The target is tRNA (cytidine(34)-2'-O)-methyltransferase from Pseudomonadota, an enzyme that methylates a ribose in the tRNA anticodon. The site combines helical surface with neighboring loops and a little strand, and the binder is a 120-residue nanobody.

Target sequence: MGHSIDIALFEPQIPPNTGNILRLCANTQSHLHLIQPMGFEINEKTLKRAALDYITPNCYTIYPDIDTFLAKQIHKKIWCASTKANTPYHKIRYSPGNILLFGAETHGLPVNILKNYASIRIPMAPDQRSLNLSNSVAIILYHALYQNDFFNLR

Starting nanobody: QVQLQESGGGLVQAGGSLRLSCAASGSTFSIFVTGWYRQAPGKEREFVAGILSDGDTFYADSVKGRFTISRDNDTVYLQMNSLKPEDTAVYYCAAAGRFIRQRSGRWQYWGQGTQVTVSS

A model of the two together, with the target as the first chain:
């Protein structure tokens, strides 16, 4: 079934955030799903410039749009991270093969996606700005990893 | 608005091959993805293979290298080679339009199923 917990980024707009998340996923053996359009390219040249040249192409997959991503992952459980969700991320049981889907830094996830898929939030003080994307990913991912005894990480 | 009809099931010896067909009719231009699922007795329905409207394909790990999904017009095929007794199941065709516009992230249309039995 699944091997670990996957991360998916919808239309990421800020290269440093995506770079940090790619490094995080490589260190946790989590596959990274990148959903276009993006404001930047990911390839051998751009990875080398970001000191991520140890990252191999099999660590991530690029999708032309969200419909293609959703179709190819239709048999997987997807959790959407949103500040508007009712369920705190720590109240969920995460299983191997689950995908954590995060929205774009600038515009989040489409409303109809949030309506049709299960959603989770990171508890925060009221009336605060949202967390940086890479921080949000790390918080939820490591909780999901903890629940699964960190799979094969050591 | 879309009807799916499976055919091609039957009894086959282990190591043999079968080709399943899923013919779509109705508003077929709205289909974005078509796929195959299977359900063995006492088990949950599981994904087998899918094909996008642009021809891109994807497979469950358990069938990679043995099964091939393809499309010709409004008919989707599942070529099943090197069949094993554990492939015995009812095979279902399913289809959906683009998910961004749907109220559900699930398959919209299902066929009736076709039995595949692989004997030792």
């Amino acid at each position: 079934m699944g091997h670990s917990i996957d991360i998916a980024l919808f239309e990421p707009q800020i290269p440093p955030n995506t770079g940090n998340i790619l490094r995080l996923c490589a260190n946790t053996q989590s596959h990274l799903h990148l959903i276009q359009p993006m404001g930047f390219e990911i390839n051998e040249k751009t990875l080398k410039r970001a000191a991520l040249d140890y990252i191999t192409p099999n660590c991530y997959t690029i999708y032309p749009d969200i419909d293609t991503f959703l179709a190819k992952q239709i048999h997987k459980k997807i959790w959407c991270a949103s500040t508007k969700a009712n369920t705190p991320y720590h109240k969920i049981r995460y299983s191997p093969g689950n995908i954590l889907l995060f929205g774009a830094e600038t515009h989040g996830l489409p409303v109809n996606i949030l309506k049709n898929y299960a959603s989770i939030r990171i508890p925060m003080a009221p009336d605060q700005r949202s967390l940086n994307l890479s921080n949000s990913v790390a918080i939820i991912l490591y909780h999901a990893l903890y629940q699964n005894d960190f799979f094969n990480l050591r | 608005q879309v009807q799916l009809q499976e055919s091609g099931g039957g009894l086959v010896q282990a190591g043999g091959s079968l080709r399943l067909s899923c013919a779509a009719s109705g508003s077929t231009f709205s289909i974005f993805v078509t796929g195959w699922y299977r359900q063995a007795p006492g088990k949950e329905r599981e994904f087998v293979a899918g094909i996008l409207s642009d021809g891109d394909t994807f497979y469950a790990d358990s069938v990679k290298g043995r099964f091939t999904i393809s499309r010709d017009n409004d008919t989707v095929y599942l070529q099943m080679n090197s069949l094993k007794p554990e492939d015995t199941a009812v095979y279902y065709c399913a289809a959906a339009g683009r998910f961004i516009r749907q109220r559900s992230g699930r398959w919209q249309y299902w066929g009736q199923g076709t039995q595949v039995t692989v004997s030792s």

Numbering runs sequentially along each chain and follows no antibody scheme. On the target, the site lies within Asp67 to Ile78 and around Leu114 to Ala118. Every structure here is a prediction, and every effect on binding is computed from the modelled interface, not measured.

Each variant is built on the best design so far, called the reference, and compared with it. Mutations are always in the binder.

## Variant 1: Arg103Lys + Gln108Ser

In CDR3, Arg103 only grazes target Asn116, and Gln108 has no lasting contact. The modelled interface improves, and both mutations enter the reference. Lys103 and Ser108 are as peripheral as their predecessors, so the contacts do not explain the gain, and neither mutation can take the credit alone.

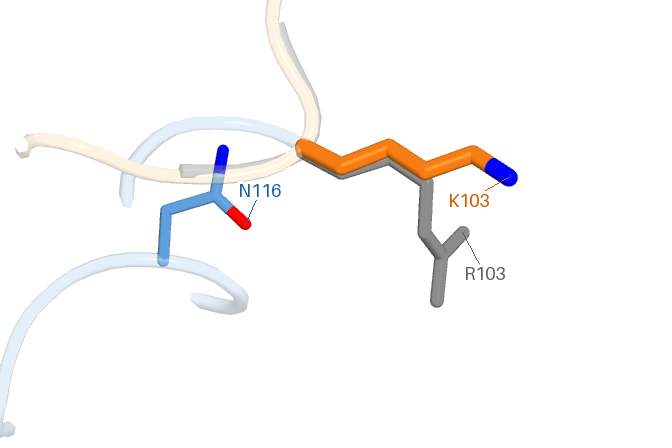
Arg103Lys beside target Asn116, with the old side chain gray, the new one orange and the target blue. In every panel, a dashed line is a polar contact in that particular model; a bond that most other predictions lack is treated as absent in the text.

## Variant 2: Phe58Leu

Phe58 in CDR2 rests against target Ala71 and Lys72. Leucine here is predicted to diminish binding and is dropped. It keeps Lys72 but loses Ala71, and although binder Phe47 and Leu52 gain contacts, they apparently cannot make up for the broad aromatic ring.

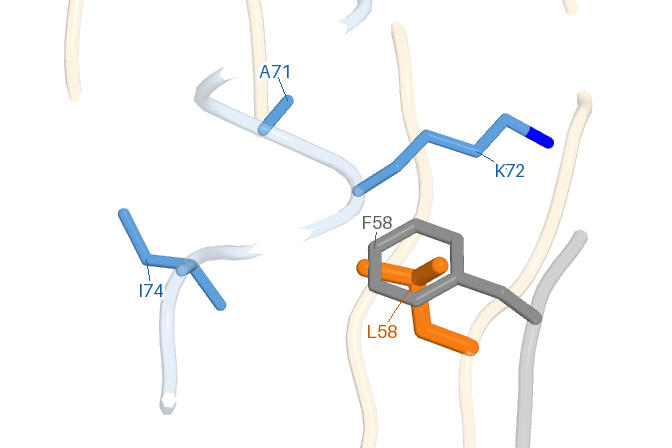
Phe58Leu with target Ala71, Lys72 and Ile74.

## Variant 3: Asp56Gly + Arg106Gln

Asp56 in CDR2 forms a salt bridge with target Lys72, while Arg106 in CDR3 just brushes target Ile74. The predicted effect is negative, so the reference stands. Gly56 has no stable contact, and Gln106 remains marginal. The lost charge pair is a likely cause, though it is not tested separately.

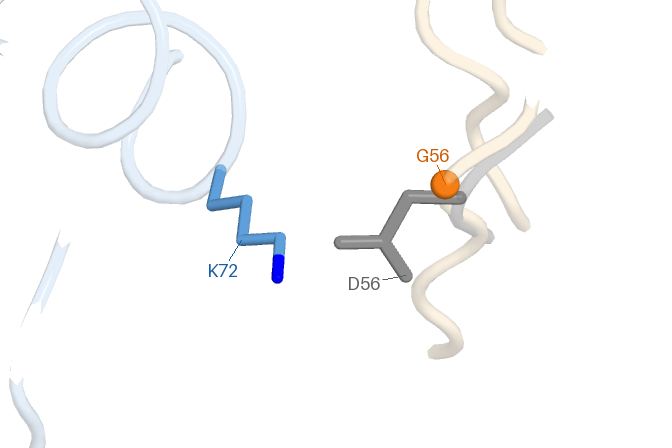
Asp56Gly with target Lys72.

## Variant 4: Gly105Trp

Gly105 in CDR3 lies at the edge of contact with target Ile74, Asn116 and Tyr117. With tryptophan the modelled interaction gets weaker, and glycine stays. The indole lies against target Leu70, Ile74 and Tyr117, but binder Gln102 loses a backbone hydrogen bond to target Asn116. Added bulk may cost more in loop geometry than it returns in packing.

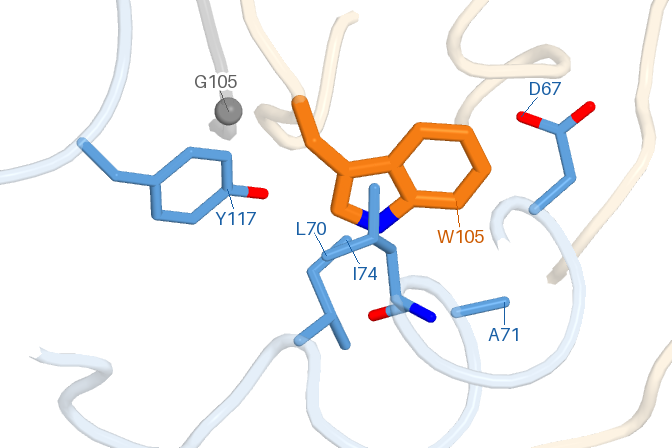
Gly105Trp with target Leu70, Ile74, Tyr117 and their neighbors.

## Variant 5: Phe32Gly

Phe32 in CDR1 covers target Asp67, Thr68 and Ala71. Removing its ring is expected to reduce affinity, and the mutation is discarded. Gly32 does not hold onto the helix, the binder shifts, and its Arg98 loses a salt bridge to target Asp67. The ring probably helps position the nanobody.

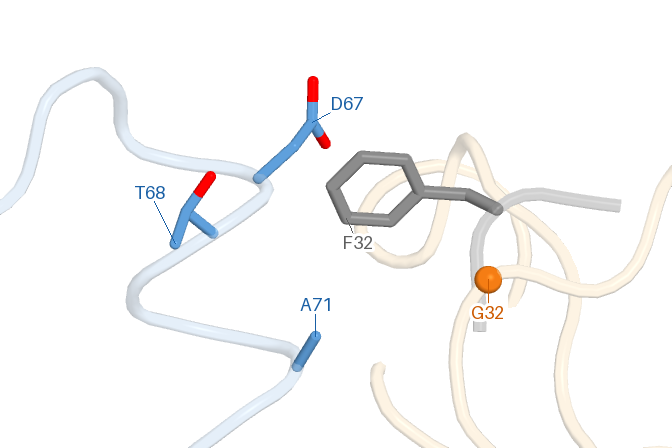
Phe32Gly with target Asp67, Thr68 and Ala71.

## Variant 6: Phe99Glu

Phe99 in CDR3 sits against target Leu70, Ala71 and Ile74, with a backbone hydrogen bond to Asp67. The modelled interaction gets stronger, and Glu99 joins the reference.

The glutamate itself has no steady partner. Instead the binder moves, bringing its Leu52, Phe58 and Ile100 onto target Lys72, His75 and Leu70, respectively, while giving up some contact with Asp67 and Ala71. The benefit plausibly comes from this repositioning: even a well-packed residue may hold its neighbors in a less favorable arrangement.

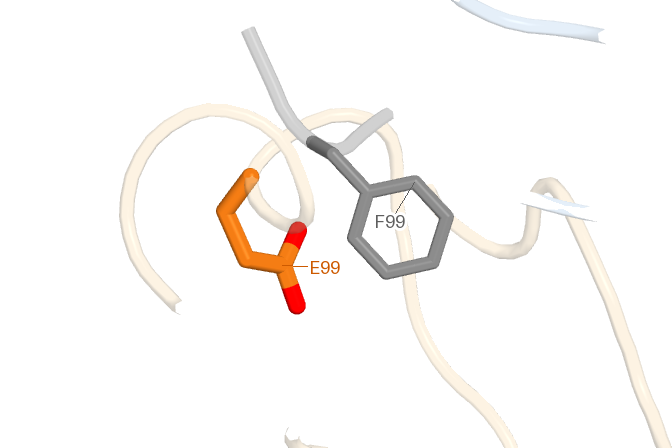
Phe99Glu, with the old binder laid onto the new pose and no target residue near enough to draw.

## Variant 7: Ser104Lys

Ser104 in CDR3 touches target Tyr117. Lysine is predicted to boost binding and is carried forward. Lys104 makes no persistent contact, but binder Phe58 and Ile100 now reach target Ile74, and Glu99 hydrogen-bonds to target Asn116. Meanwhile Ile100 leaves target Leu70, and binder Arg101 releases target Asp67 and Ile113. The effect seems indirect, through a rearranged loop.

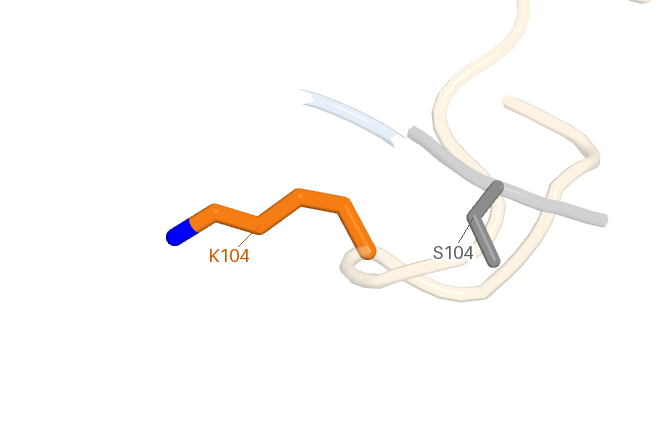
Ser104Lys, with the old binder superposed on the new pose and no target residue close enough to show.

## Variant 8: Leu52Trp + Thr57Asn

In CDR2, Leu52 lies against target Ala71 and Lys72, and Thr57 scarcely reaches that lysine. The modelled interface deteriorates sharply, and neither mutation is kept. The binder cannot be placed reliably, so there are no new contacts to interpret. Tryptophan may be too large for this spot on the helix, but Asn57 could also contribute.

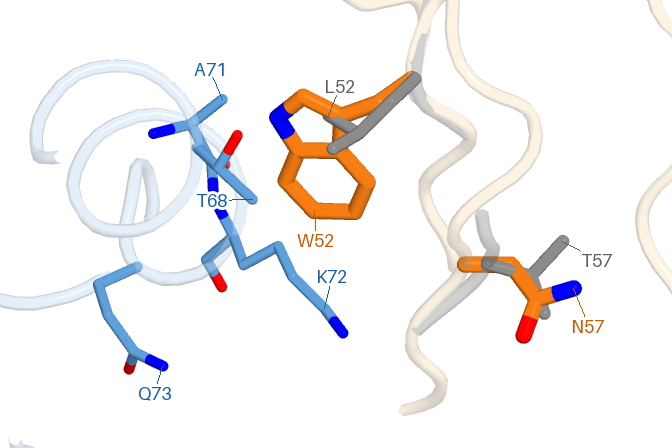
Leu52Trp + Thr57Asn laid onto the earlier pose, with target Thr68, Ala71, Lys72 and Gln73.

## Variant 9: Ile100Met

Ile100 in CDR3 contacts target Ala71 and Ile74, and its backbone hydrogen-bonds to Tyr117. Methionine is expected to reduce affinity greatly, so isoleucine remains. Met100 adds target Leu70 but lacks the Tyr117 bond, and binder Glu99 and Phe58 lose target Asn116 and Ile74, respectively. A longer, unbranched chain probably seats the loop differently.

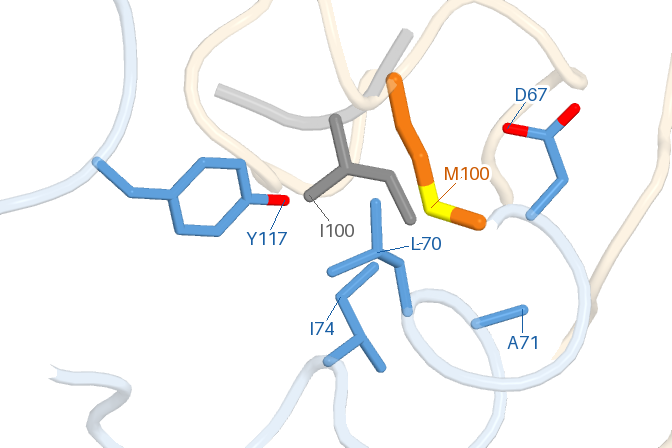
Ile100Met with target Asp67, Leu70, Ala71, Ile74 and Tyr117.

## Variant 10: Ile100Val + Lys103Gly

Ile100 rests on target Ala71 and Ile74. Lys103 by now lies along target Lys115, Asn116 and Tyr117, hydrogen-bonding to the backbone of Lys115 and Asn116. The predicted effect is strongly negative, and the pair is rejected.

Val100 keeps the backbone bond to target Tyr117 but trades its packing partners for Leu70, while Gly103 merely skims the target. Either loss could loosen CDR3.

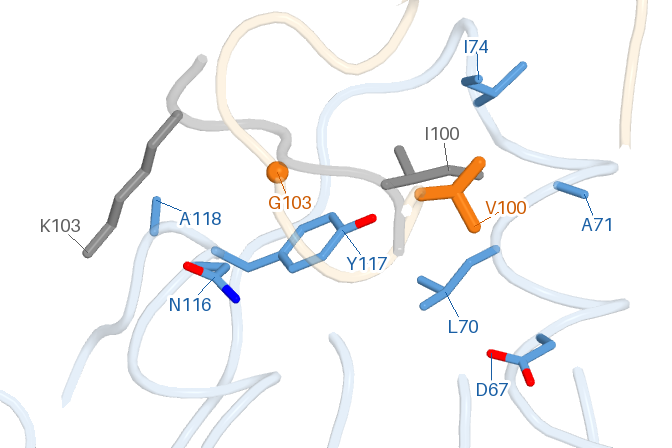
Ile100Val + Lys103Gly with target residues including Leu70, Ala71, Ile74, Asn116 and Tyr117.

## Variant 11: Asp56Trp + Phe58Asn

Asp56 pairs with target Lys72, and Phe58 now spans target Lys72, Ile74 and His75. The modelled interaction gets much weaker, leaving the reference unchanged. In a shifted pose, Trp56 touches Lys72 without a salt bridge, and Asn58 offers only a hydrogen bond to His75. Both charge pairing and nonpolar cover are lost, and their shares cannot be separated.

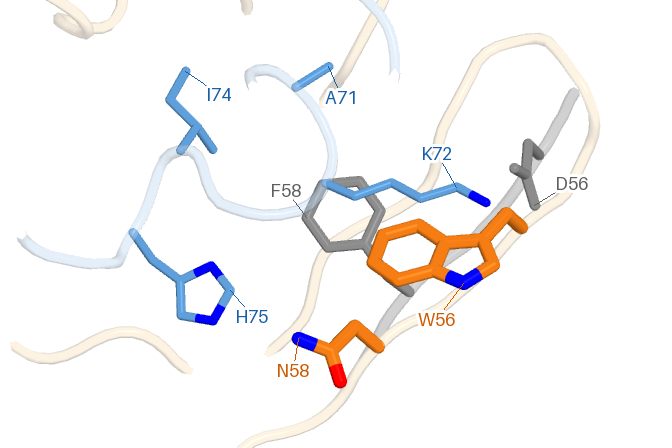
Asp56Trp + Phe58Asn with target Ala71, Lys72, Ile74 and His75.

## Variant 12: Phe58Met

Here Phe58, lying across target Lys72, Ile74 and His75, changes alone. The modelled interface deteriorates markedly, and phenylalanine is retained. Of those partners, Met58 holds only Lys72. As with leucine, hydrophobicity seems insufficient without the flat, wide ring.

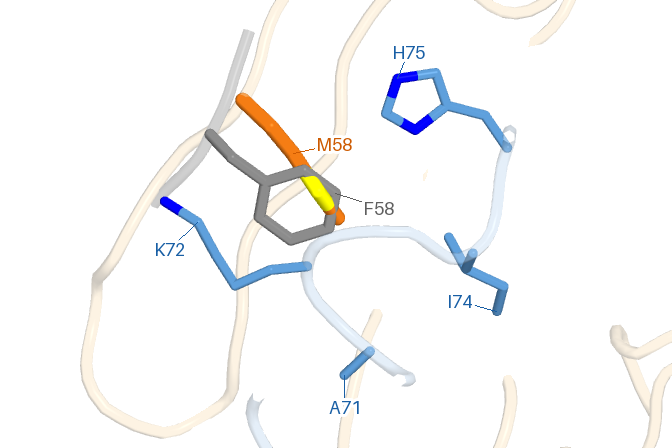
Phe58Met with target Ala71, Lys72, Ile74 and His75.

## Variant 13: Phe58Pro + Trp107Met

Phe58 and the CDR3 residue Trp107 both touch target Ile74, and Phe58 also meets target Lys72 and His75. This pair is predicted to diminish binding severely and is set aside. No dependable pose emerges. Losing aromatic cover on Ile74 is one possible reason, and backbone distortion by proline is another.

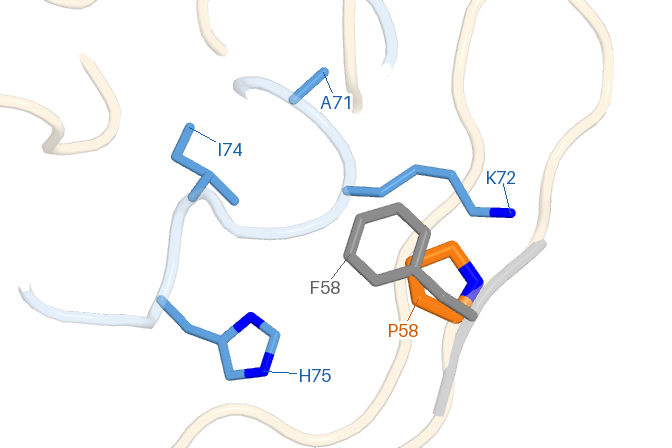
Phe58Pro laid onto the earlier pose, with target Ala71, Lys72, Ile74 and His75.

## Variant 14: Ile100Leu + Arg101Lys

Ile100 sits on target Ala71 and Ile74, and Arg101 leans on target Asn116. The predicted effect is negative, and the reference holds. Leu100 keeps the isoleucine's contacts and adds target Leu70, while Lys101 reaches target Asn112 and Ile113 and bonds through its backbone to Asn116. Yet binder Asp56, Phe58 and Glu99 all lose contacts, suggesting that local gains are paid for elsewhere.

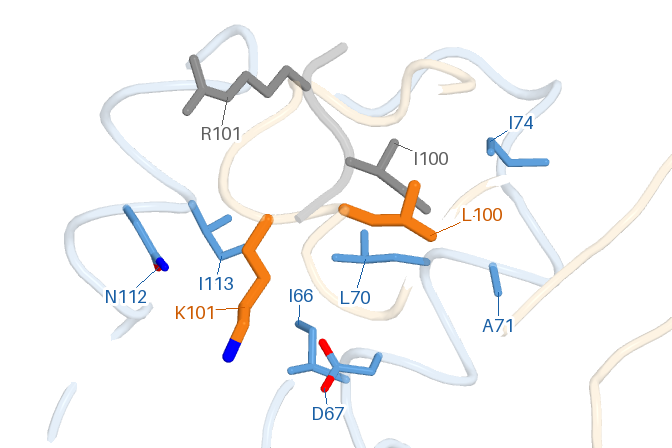
Ile100Leu + Arg101Lys with target residues including Leu70, Ala71, Ile74, Asn112 and Ile113.

## Variant 15: Leu52Glu + Arg106Lys

Leu52 covers target Ala71 and Lys72. Arg106 now rests on target Ile74 and hydrogen-bonds to the backbone of Ile74 and Lys76. These mutations are expected to reduce affinity substantially and are not adopted. The binder's placement is uncertain, so any reason is tentative: glutamate may bury a charge against nonpolar surface, and lysine cannot reproduce arginine's spread of hydrogen-bond donors.

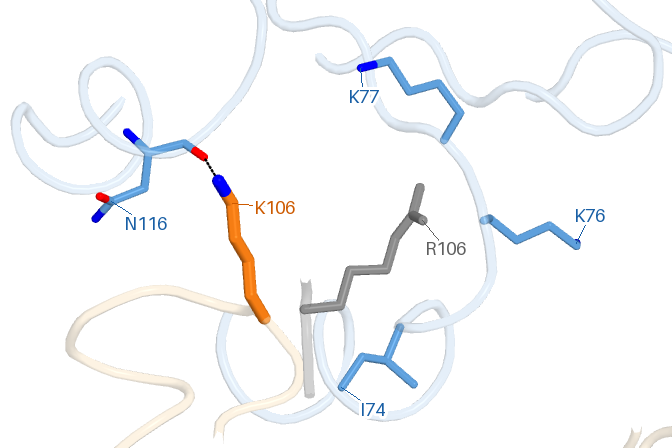
Arg106Lys with target Ile74, Lys76, Lys77 and Asn116.

## Variant 16: Phe32Gly

This mutation recurs on the current reference, where Phe32 still lies over target Asp67, Thr68 and Ala71. The modelled interaction gets far weaker, and Phe32 stays. Again glycine has no steady contact, the pose moves and binder Arg98 loses its salt bridge. Binder Val33 also leaves target Ala71. Similar behavior in both backgrounds supports a positioning role for the ring.

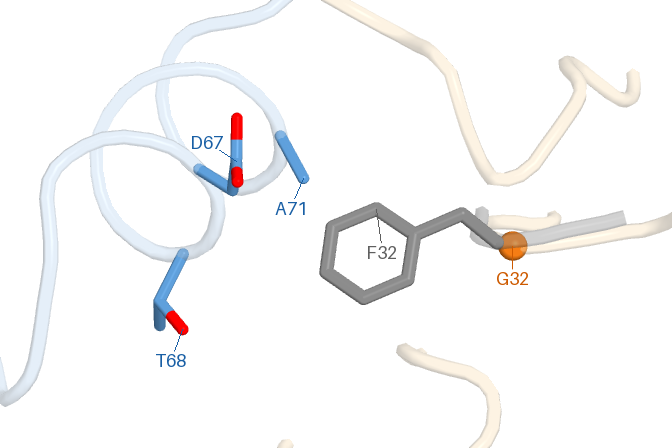
Phe32Gly beside target Asp67, Thr68 and Ala71.

## Variant 17: Val33Arg + Lys103Leu

Val33 in CDR1 touches target Ala71, and Lys103 engages target Lys115 through Tyr117. The modelled interface deteriorates greatly, and both mutations are dropped. With no trustworthy pose, the cause is open. Arginine may crowd the helix, and leucine's side chain cannot donate a hydrogen bond.

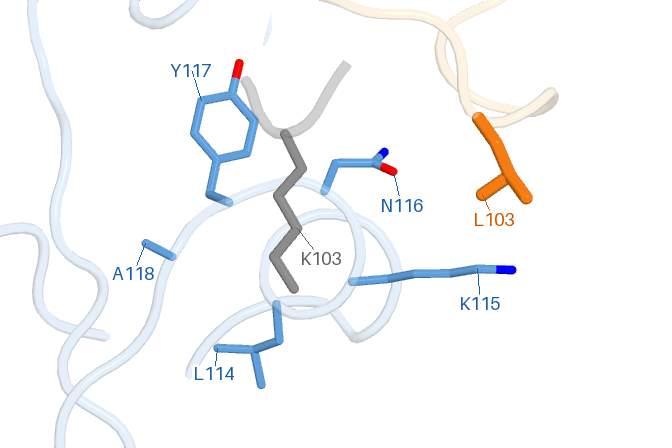
Lys103Leu laid onto the earlier pose, with target Leu114 through Ala118.

## The resulting design

The best design is variant 7, which carries Phe99Glu + Arg103Lys + Ser104Lys + Gln108Ser. Its interface is modelled with confidence, and it is predicted to bind far better than the starting nanobody.

Final sequence: QVQLQESGGGLVQAGGSLRLSCAASGSTFSIFVTGWYRQAPGKEREFVAGILSDGDTFYADSVKGRFTISRDNDTVYLQMNSLKPEDTAVYYCAAAGREIRQKKGRWSYWGQGTQVTVSS

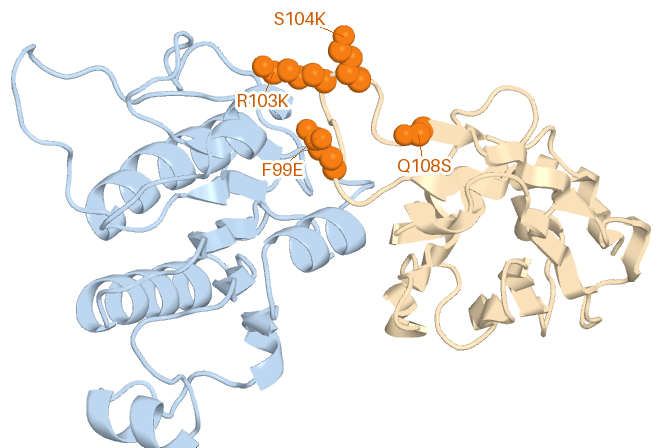
The whole final complex, with the target pale blue, the binder pale orange and the side chains that differ from the start as orange spheres.

## What this target wants

The predictions favor closely fitted nonpolar cover over target Ala71 and Ile74 and their neighbors. The clearest evidence is for aromatic rings at binder positions 32 and 58 and isoleucine at 100, each tested by a single mutation. Binder Val33, Leu52 and Trp107 complete this surface, although they were changed only alongside other residues.

Around that core, the models favor matched polar groups. Binder Asp56 and Arg98 pair with target Lys72 and Asp67, respectively, and binder Gln102, Lys103 and Arg106 hydrogen-bond to the target backbone. Binder Glu99, which ends up bonded to target Asn116, and Lys104 appear to help mainly through how CDR3 and the whole binder settle.

The predictions argue against replacing the rings at 32 and 58 with the smaller or more flexible residues tried, treating aliphatic side chains at 100 as interchangeable, or putting a bulky ring at 105. More tentatively, they disfavor bulk or charge at 33 and 52, and loss of the acid at 56.